Reading a Helical Minibinder Against Hydrogenase Maturation Protease

The target, hydrogenase maturation protease (possibly one domain of it): MEETAATLILGVGNVALGDEGFGIHVARRIKEIGVSDNVKVEAGGVAGFDLLGLLPGVERLVIVDVMDADMPPGEIGWFELDKDFKSSEASKLSFHQVGVVELLQIAGVIGLKPKVEFLVTRPTRIEWSFELSADVQQAADKAVQHLQRLFPRRAA
The starting binder, an 88-residue minibinder: RDYDDDDDDDDKEYNRERFYELLEYMIYQAKDFLKRIDRFRKLIYEIYKEIGDPSLVIMLLKTLKKFILIIVLEFIKFIRLFLESVAQ

Predicted structure:
């Protein structure tokens, strides 16, 4: 019971490039609001490089990032990473997500096999800015609401 | 709204300060990533010592190469977007 967090929410992205900061903004907002005690929230930066160190004890991993997917502006998508990524879906992953998927394959070899899910939105503006576009801000609001509903905070 | 309002000096200063903040963050990310490489190197060594499977080490090295490329490409994208912004 030394590792108590069964769920890890990992925001990835680059807050210096506008909508590429989506996952980081969502993770920071959820961390500020608070979630249930069995959920850990991390803002993992562009690469999510520390993921292997975060996985012990984790049964459910939710990765929050942008994705070049065919979806309406301002909407969020949710999908589980299963064993069967087809090449067309792989081409939709951001470069951060591909690196994270490779780390997860290695994690599986060493016995760390959480259920992996992606919470995504389509970026509409990539620019040098700390701010999200209006569409992606709407998606961030929806993502935060969705995560709060799934992992409700207990009153202190 | 106000075509005669001359706020260009304030806008230039705001844009310059915002650019420096963003650049500083990009540099911080790169420096932080470089510090984390040593942790990843230790992880590769520990996995090799425990499992002894060279194919797993090769996968880890390819993954490390990919994360290095991610950081480089994000810097290139940042610079390109800045140059496009100035060229307009």
């Amino acid at each position: 019971m030394e590792e108590t967090a069964a769920t890890l929410i990992l925001g990835v992205g680059n807050v210096a490039l506008g909508d590429e900061g989506f996952g980081i903004h969502v993770a920071r907002r959820i961390k500020e609001i608070g979630v249930s005690d069995n959920v850990k929230v991390e803002a993992g930066g562009v690469a999510g490089f520390d993921l292997l160190g975060l996985l012990p004890g984790v049964e459910r991993l939710v990765i929050v990032d942008v994705m070049d997917a065919d979806m309406p502006p301002g909407e969020i998508g949710w999908f589980e990473l299963d064993k069967d990524f087809k090449s067309s879906e792989a081409s939709k992953l951001s470069f951060h997500q591909v690196g994270v998927v490779e780390l997860l394959q290695i994690a599986g070899v060493i016995g760390l096999k959480p259920k992996v899910e992606f919470l995504v939105t389509r970026p509409t503006r990539i620019e040098w800015s700390f701010e999200l576009s209006a569409d992606v801000q709407q998606a961030a609001d929806k993502a935060v609401q969705h995560l709060q509903r799934l992992f409700p905070r207990r009153a202190a | 709204r106000d075509y005669d309002d001359d706020d260009d000096d304030d806008d230039k200063e705001y844009n310059r300060e915002r650019f420096y903040e963003l650049l500083e963050y990009m540099i911080y990310q790169a420096k932080d990533f470089l510090k984390r490489i040593d942790r990843f190197r230790k992880l590769i060594y520990e996995i090799y010592k425990e499992i002894g499977d060279p194919s797993l080490v090769i996968m880890l090295l390819k993954t490390l190469k990919k994360f290095i490329l991610i950081i480089v490409l994000e810097f290139i994208k940042f610079i390109r977007l800045f140059l496009e912004s100035v060229a307009q």

Hydrogenase maturation proteases trim the tail of a hydrogenase's large subunit late in its assembly. The binder lays two helices, helix 1 and helix 2, across a mostly greasy surface of the target. At its center is the target's F49, with L52, L103 and I106 nearby. The target's F95 and H96 lie along one side, and a loop holding W128 and F130 forms another. Acidic residues E20, D50 and E102 punctuate the site. Structures and outcomes alike are computed: each verdict rests on a modelled complex and how sound its interface looks, and nothing here was measured.

Each candidate below carries one or more mutations and is compared with the current lead, which at first is the starting binder.

1. The first candidate carries F33->Y and R36->N in helix 1 and I70->V in helix 2. In the lead, F33 packs on the target's F49, R36 packs on F49 and D50 and forms a salt bridge with D50, and I70 rests on F95 and H96. Should the binder carry all three, its affinity is predicted to hold about steady, so the lead stays. In the model, Y33 shifts to the target's V46, N36 touches A47 and F49, and V70 meets V98. The salt bridge is gone, but new contacts elsewhere, such as binder F40 on I106, may offset the loss.

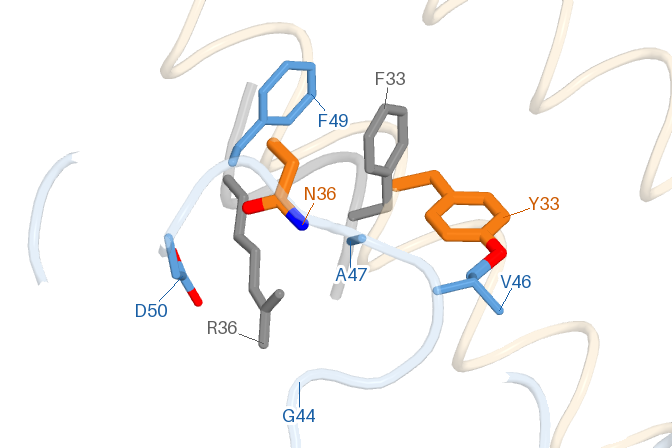
Close-up of R36->N and F33->Y near the target's G44, V46, A47, F49 and D50, with the old side chains gray, the new ones orange and the target's residues blue. Here and below, any dashes link polar atoms that lie close in one sampled model; some don't hold up in repeat predictions, and the text doesn't count them.

2. Next come F33->P, L64->I and I70->V. F33 and L64 both pack on the target's F49 from opposite helices, while I70 covers F95 and H96. The predicted binding outlook is negative, and the lead is unchanged. The model places none of the new side chains reliably, so their contacts can't be read. Proline disrupts the hydrogen bonding of a helix, and position 33 lies well inside helix 1, which makes it a plausible culprit, though the trio isn't separated.

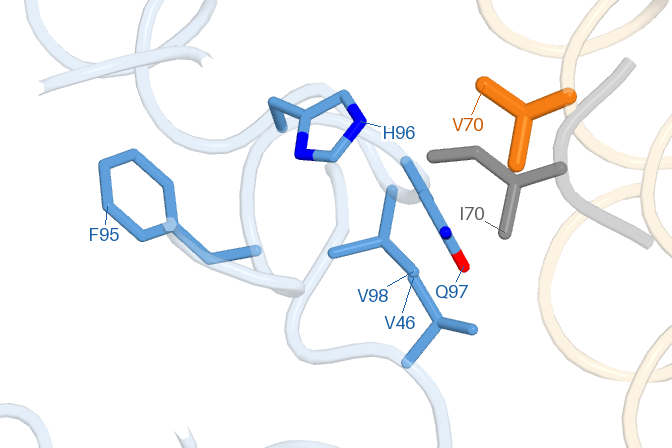
Close-up of I70->V near the target's V46, F95, H96, Q97 and V98.

3. This candidate pairs Y25->F in helix 1 with T63->A in helix 2. Y25 packs on the target's V15, A16 and F130; T63 packs on L103. Annotation: probably a neutral change, by prediction, and the lead stays. F25 keeps all three of the tyrosine's contacts, while A63 only grazes I106. The ring, more than its hydroxyl, may be what matters at position 25 in this model.

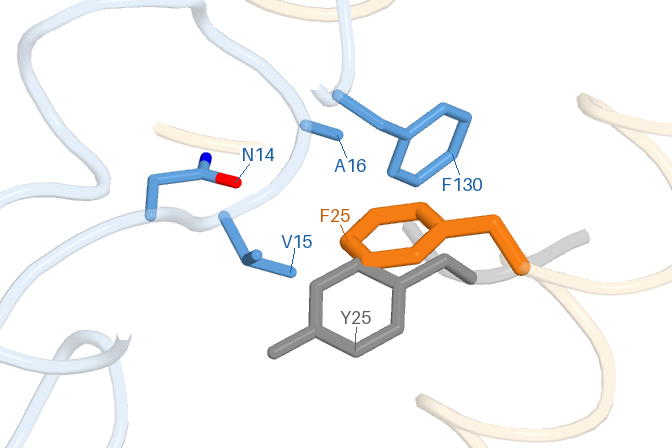
Close-up of Y25->F near the target's N14, V15, A16 and F130.

4. Y25 changes again, now as Y25->W, together with R36->V. The tyrosine sits against the target's V15, A16 and F130, and R36 pairs its charge with D50 while packing on F49. The modelled variant is expected to associate less readily than the current lead, which is kept. Neither new side chain settles into a trustworthy position. Tryptophan is bulkier than tyrosine and valine gives up the positive charge; either could hurt, and the pair can't tell us which.

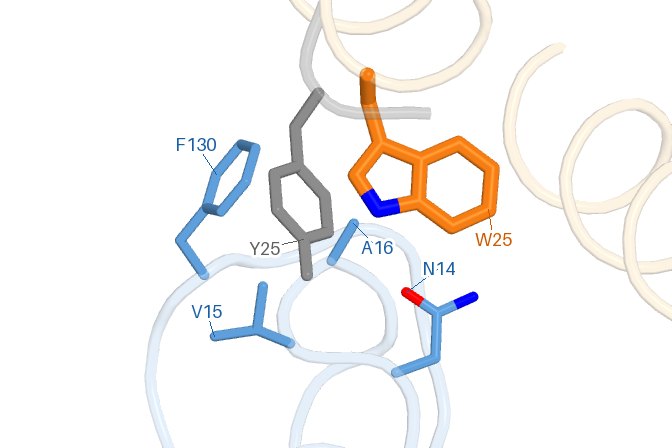
Close-up of Y25->W near the target's N14, V15, A16 and F130.

5. Two helix 2 mutations follow, L69->E and L73->I. Both leucines pack on the target's F95. Should the binder carry them, its affinity is predicted to stay about the same, and the lead is not replaced. Neither E69 nor I73 holds a lasting contact with the target, and E74 loses its hydrogen bond to N14. Against that, binder I37 now reaches F49 and L81 reaches L17. The F95 contacts may therefore be worth little on their own, or the gains may cover for them.

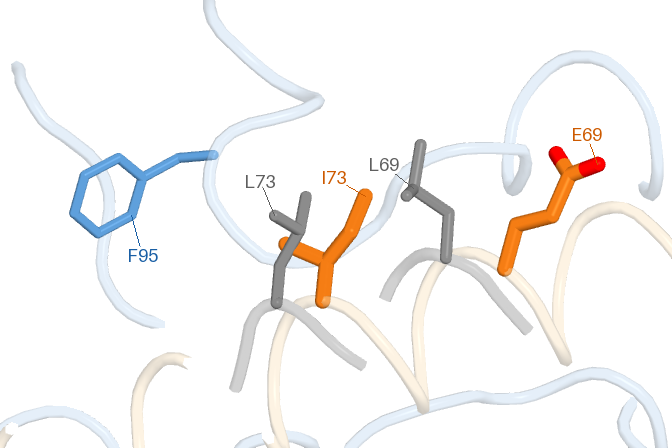
Close-up of L73->I and L69->E near the target's F95.

6. Here F67->Q and E74->N arrive together in helix 2. F67 is a hub, packing on the target's A47, F49, G99 and L103. E74 hydrogen-bonds to N14 but also sits close to E20, which carries the same charge. The outlook for binding is predicted to be negative, and the lead stands. The modelled positions of Q67 and N74 are too uncertain to interpret, so the contacts don't explain the result or divide the blame.

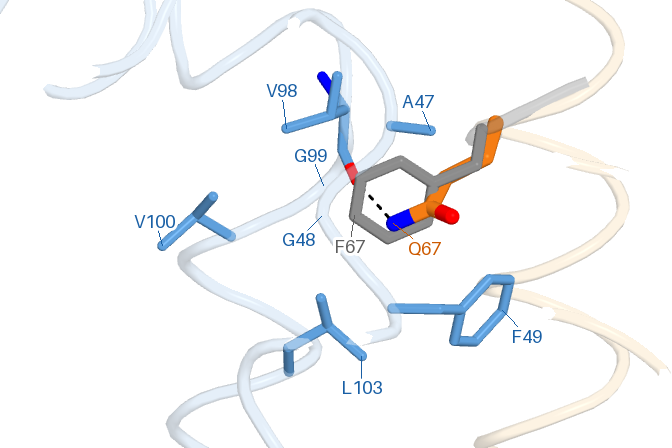
Close-up of F67->Q near the target's A47, G48, F49, V98, G99, V100 and L103.

7. Three neighbors in helix 2 change at once: L64->V, K66->M and F67->I. L64 packs on the target's F49, K66 forms a salt bridge with E102, and F67 covers A47, F49, G99 and L103. Annotation: probably a worse binder, as modelled, so the lead carries on. No dependable contacts can be assigned to the new residues. Valine is smaller than leucine, so thinner packing at F49 is one possible cost, but the three mutations are not told apart.

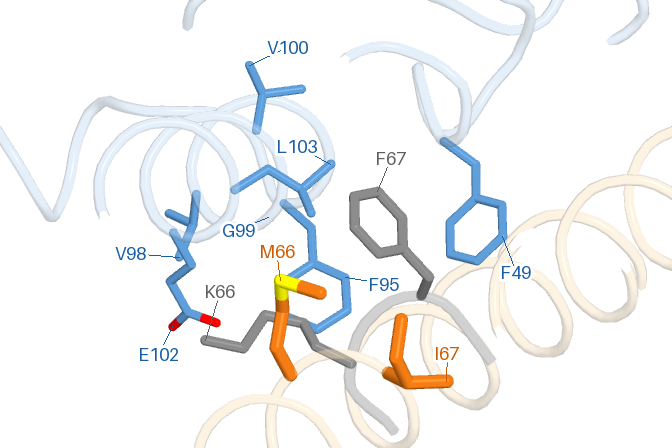
Close-up of F67->I and K66->M, with the variant laid onto the earlier design's pose, near the target's F49, F95, V98, G99, V100, E102 and L103.

8. This candidate has M26->G and L43->I in helix 1 and L69->H in helix 2. M26 packs on the target's A16, L43 on L52 and L69 on F95. The variant is predicted to associate less readily than the current lead, which remains in place. The new residues can't be placed with any certainty. Glycine removes a whole side chain and makes a helix more flexible, so M26->G is a reasonable suspect, not a proven one.

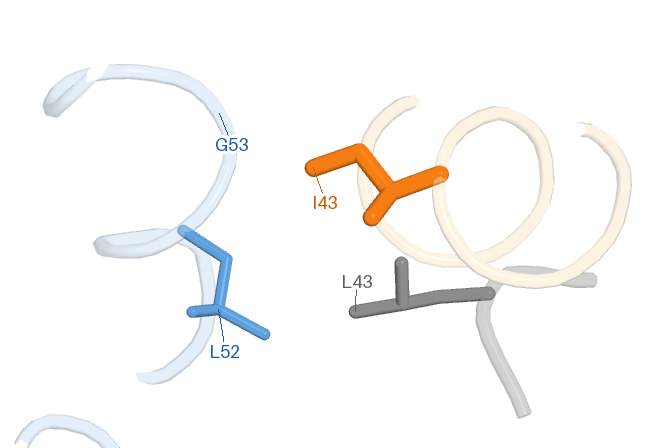
Close-up of L43->I near the target's L52 and G53.

9. L64->D, L69->F and K77->E all fall in helix 2. L64 packs on the target's F49 and L69 on F95, while K77 rests on L17 and forms a salt bridge with E20. Should the binder carry these three, its affinity is predicted to fall, and the lead is retained. The new contacts are unresolved, but the charges are suggestive: E77 would put a negative charge where a positive one had faced E20, and D64 would put another beside greasy F49.

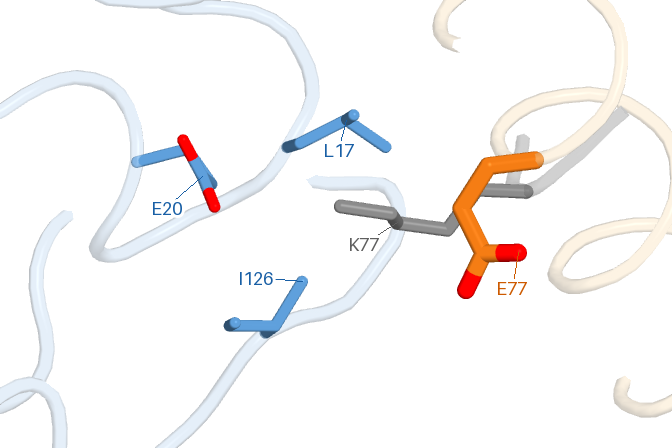
Close-up of K77->E near the target's L17, E20 and I126.

10. Now Y25->M and F40->N in helix 1 join K66->D in helix 2. Y25 packs on the target's V15, A16 and F130, F40 packs on F49, and K66 forms its salt bridge with E102. The binding outlook is predicted to be negative; the lead does not change. Once more the new side chains have no reliable placement. Aspartate facing E102 would set like charges against each other, and asparagine is a polar replacement beside F49. Either may contribute.

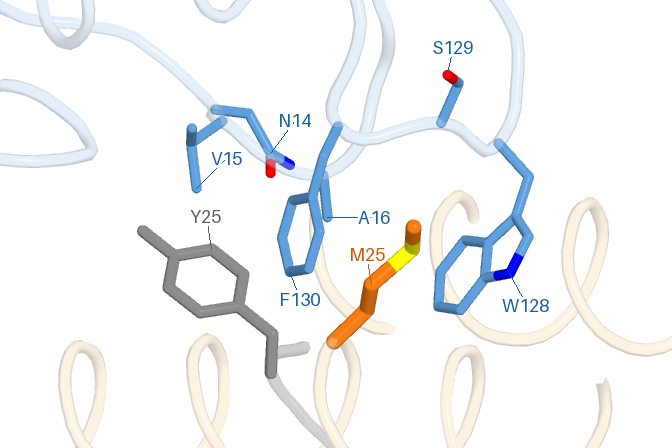
Close-up of Y25->M near the target's N14, V15, A16, W128, S129 and F130.

11. R36->Y and F67->L come next. R36 touches the target's F49 and D50 and pairs its charge with D50, and F67 spreads over A47, F49, G99 and L103. Annotation: probably a neutral change, again only a prediction, and the lead holds. Y36 still packs on F49 and D50 without the salt bridge, while L67 keeps only L103. Binder F40, L43 and L64 each lose a contact, and I71 gains F49. Contact at position 36 may partly stand in for charge.

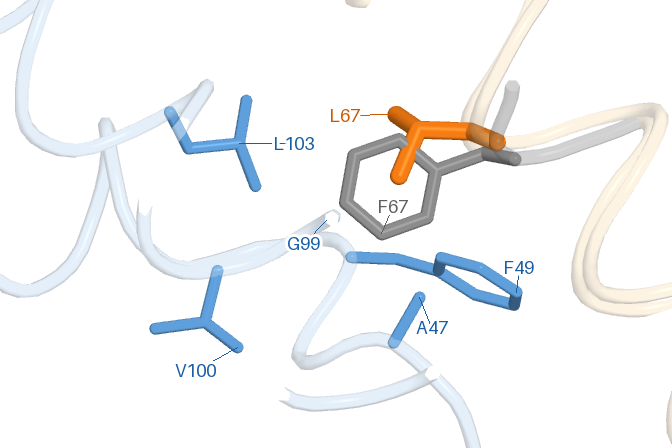
Close-up of F67->L near the target's A47, F49, G99, V100 and L103.

12. This candidate combines R36->K with F78->M. R36 is the residue just described, and F78, in helix 2, packs on the target's L17 and W128. The modelled variant is expected to associate far more readily than the current lead, and it becomes the new lead. K36's side chain hydrogen-bonds to the backbone of the target's G44 and still packs on F49 and D50. M78 keeps both of the phenylalanine's contacts. Binder I37 gains F49 and L81 gains L17, while E21 loses F130. Lysine's extra hydrogen bond may help, but the mutations aren't isolated, and these contacts hardly account for so large a shift.

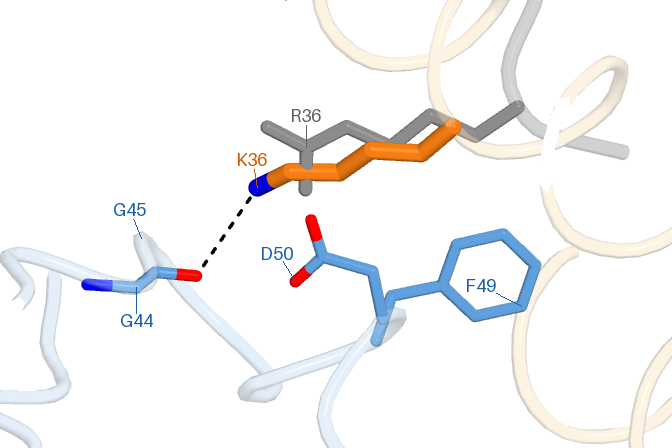
Close-up of R36->K near the target's G44, G45, F49 and D50.

13. Building on that lead, E21->Q and Y25->H both alter helix 1. E21 makes only marginal contact with the target's W128 and F130, whereas Y25 now hydrogen-bonds to N14 and packs on V15, A16 and F130. Should the binder carry both, its affinity is predicted to hold about steady, so the lead is kept. Q21 packs on F130, and H25 retains A16 and F130. Binder Q29 picks up a hydrogen bond to N14, which may compensate for the one Y25 made.

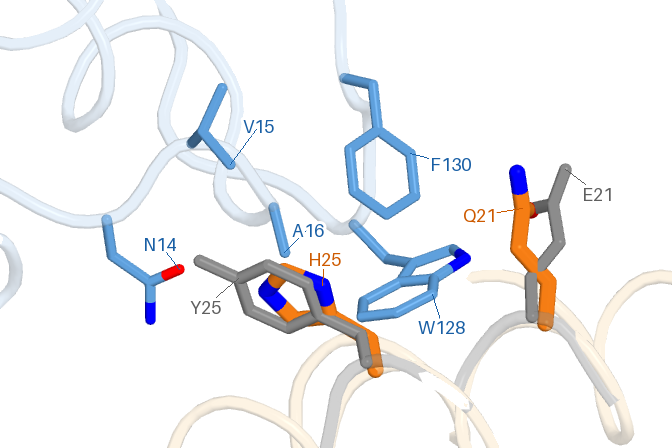
Close-up of Y25->H and E21->Q near the target's N14, V15, A16, W128 and F130.

14. I37->L and K77->R are both conservative swaps. I37 packs on the target's F49; K77 packs on L17 and forms a salt bridge with E20. The predicted outlook is neutral, and the lead stays where it is. L37 still covers F49. R77 keeps the salt bridge but not the L17 contact, and binder F67 gains G48. Preserving the greasy contact and the positive charge probably explains why so little changes.

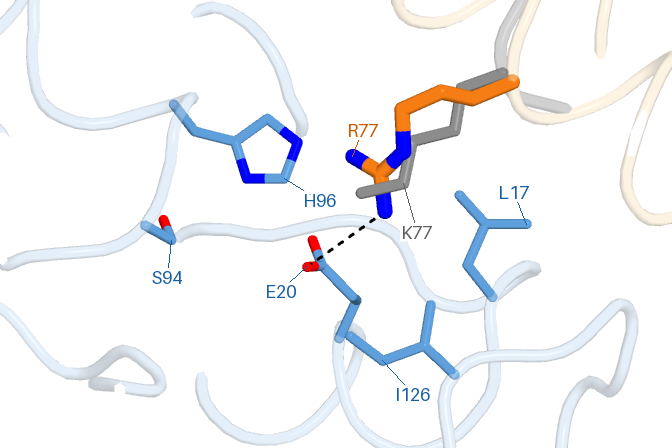
Close-up of K77->R near the target's L17, E20, S94, H96 and I126.

15. Three helix 1 mutations follow: E21->Q, Y28->E and L43->Y. E21 is marginal, Y28 has no lasting contact with the target, and L43 packs on L52. Annotation: probably a neutral change, on the model's evidence, and the lead persists. Q21 packs on F130, E28 is as detached as the tyrosine was, and Y43 stays on L52 while its side chain hydrogen-bonds to that residue's backbone. The extra bond brings no visible benefit, perhaps because L52 was already covered.

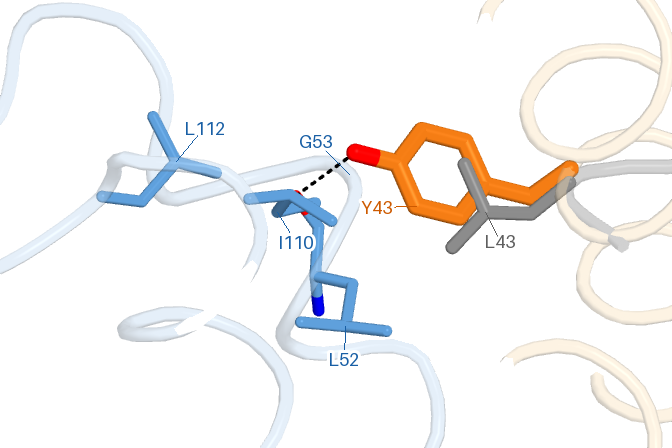
Close-up of L43->Y near the target's L52, G53, I110 and L112.

16. L81->T and F82->M sit side by side late in helix 2. L81 packs on the target's L17 and I126, and F82 on W128. This variant is predicted to associate less readily than the current lead, which is kept. T81 moves to E127 and W128 and its side chain hydrogen-bonds to W128's backbone; M82 still packs on W128. Binder Y25 loses its hydrogen bond to N14. Giving up leucine's greasy contacts with L17 and I126 may cost more than the new bond returns.

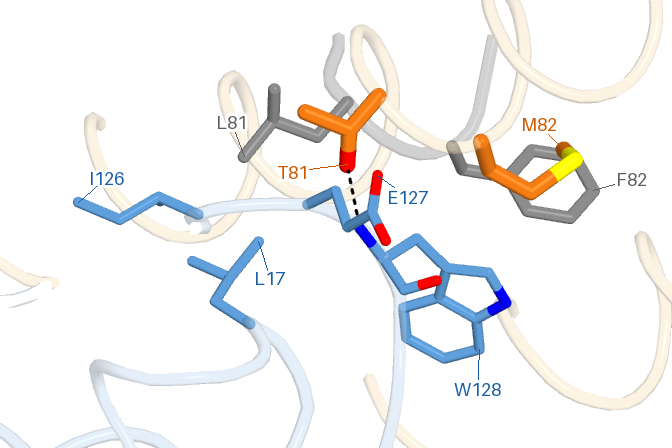
Close-up of L81->T and F82->M near the target's L17, I126, E127 and W128.

17. This candidate carries L22->F in helix 1 with K66->L and I71->V in helix 2. L22 packs on the target's W128, K66 forms a salt bridge with E102, and I71 scarcely reaches V46. Should the binder carry these, its affinity is predicted to rise, and it becomes the new lead. F22 stays on W128, L66 packs on E102 without a charge pair, and V71 now packs on F49. K36 loses its hydrogen bond to G44 and its contact with D50. An aromatic ring against W128 and better cover for F49 may both help, though no single mutation can claim the gain.

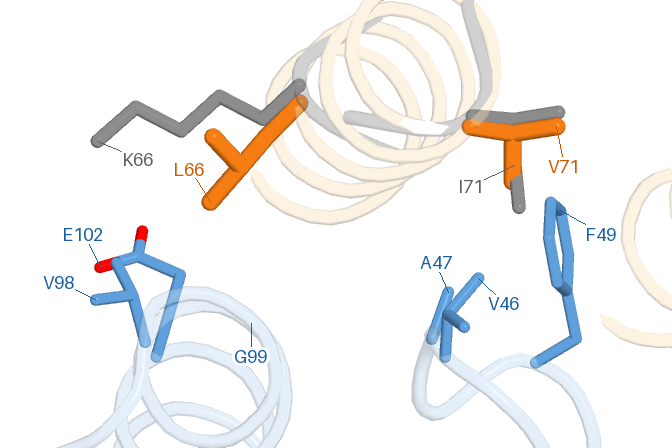
Close-up of K66->L and I71->V near the target's V46, A47, F49, V98, G99 and E102.

18. The last candidate brings T63->A and F67->Q to the new lead. T63 packs on the target's L103, and F67 covers A47, G48, F49, G99 and L103. The binding outlook is predicted to be positive, and this candidate takes over as lead. A63 makes only light contact with E102, L103 and I106. Q67 still packs on A47, F49 and L103, and its side chain hydrogen-bonds to the backbone of G48 and G99. Binder F40 gains L52 and I68 gains F49, while E74 loses a bond to H96. Glutamine may suit this spot by satisfying exposed backbone while keeping much of the packing, but T63->A came with it.

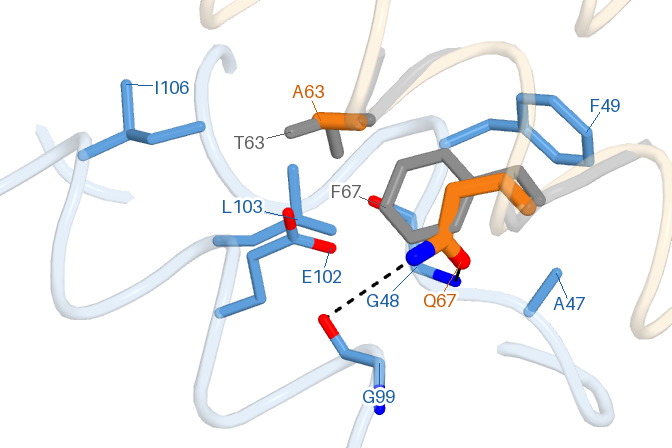
Close-up of F67->Q and T63->A near the target's A47, G48, F49, G99, E102, L103 and I106.

That last candidate is the overall best, predicted to bind far better than the starting binder: RDYDDDDDDDDKEYNRERFYEFLEYMIYQAKDFLKKIDRFRKLIYEIYKEIGDPSLVIMLLKALKLQILIVVLEFIKMIRLFLESVAQ

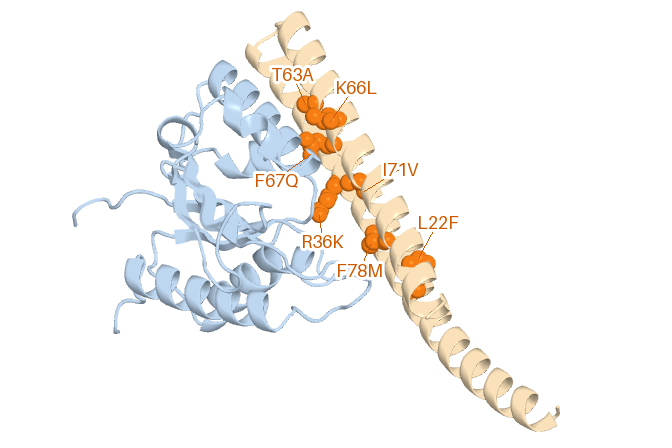
The whole final complex, with the target pale blue, the binder pale orange and the side chains that differ from the start shown as orange spheres.

What does this target want from a binder? Above all, the predictions favor greasy cover over its F49, supplied in the final model by F33, I37, F40, L64, I68 and V71, with K36 and Q67 also touching it. Every candidate that altered L64 is predicted to be worse, always in company, so leucine is the cautious choice there. At the W128 end, F22, M78 and F82 provide the packing, and L81 is best kept greasy to cover L17 and I126. L43 covers L52, and tyrosine seems to serve there too.

Charge calls for more nuance. A positive residue at 77 suits the target's E20: arginine is tolerated, while glutamate appears only in a losing combination. R39 pairs with D50 throughout. At 36 a salt bridge seems dispensable, since asparagine and tyrosine appear in neutral candidates and lysine in the strongest single step. At 66, leucine appears in a winning set, but methionine and aspartate in losing ones, so losing the charge is acceptable only in some settings.

Context matters at 67 as well. Glutamine belongs to a losing pair in the starting binder and a winning pair in the later lead, so it is worth retesting whenever its surroundings change. At 25, phenylalanine and histidine are tolerated, while tryptophan and methionine appear only in losing sets, which favors a ring of moderate size.

Finally, the predictions advise against proline or glycine within the helices, negative charge facing E20 or E102, and polar residues beside F49 unless, like Q67, they find backbone to bond with. Most of these mutations traveled in groups, so testing them singly would be the natural next step.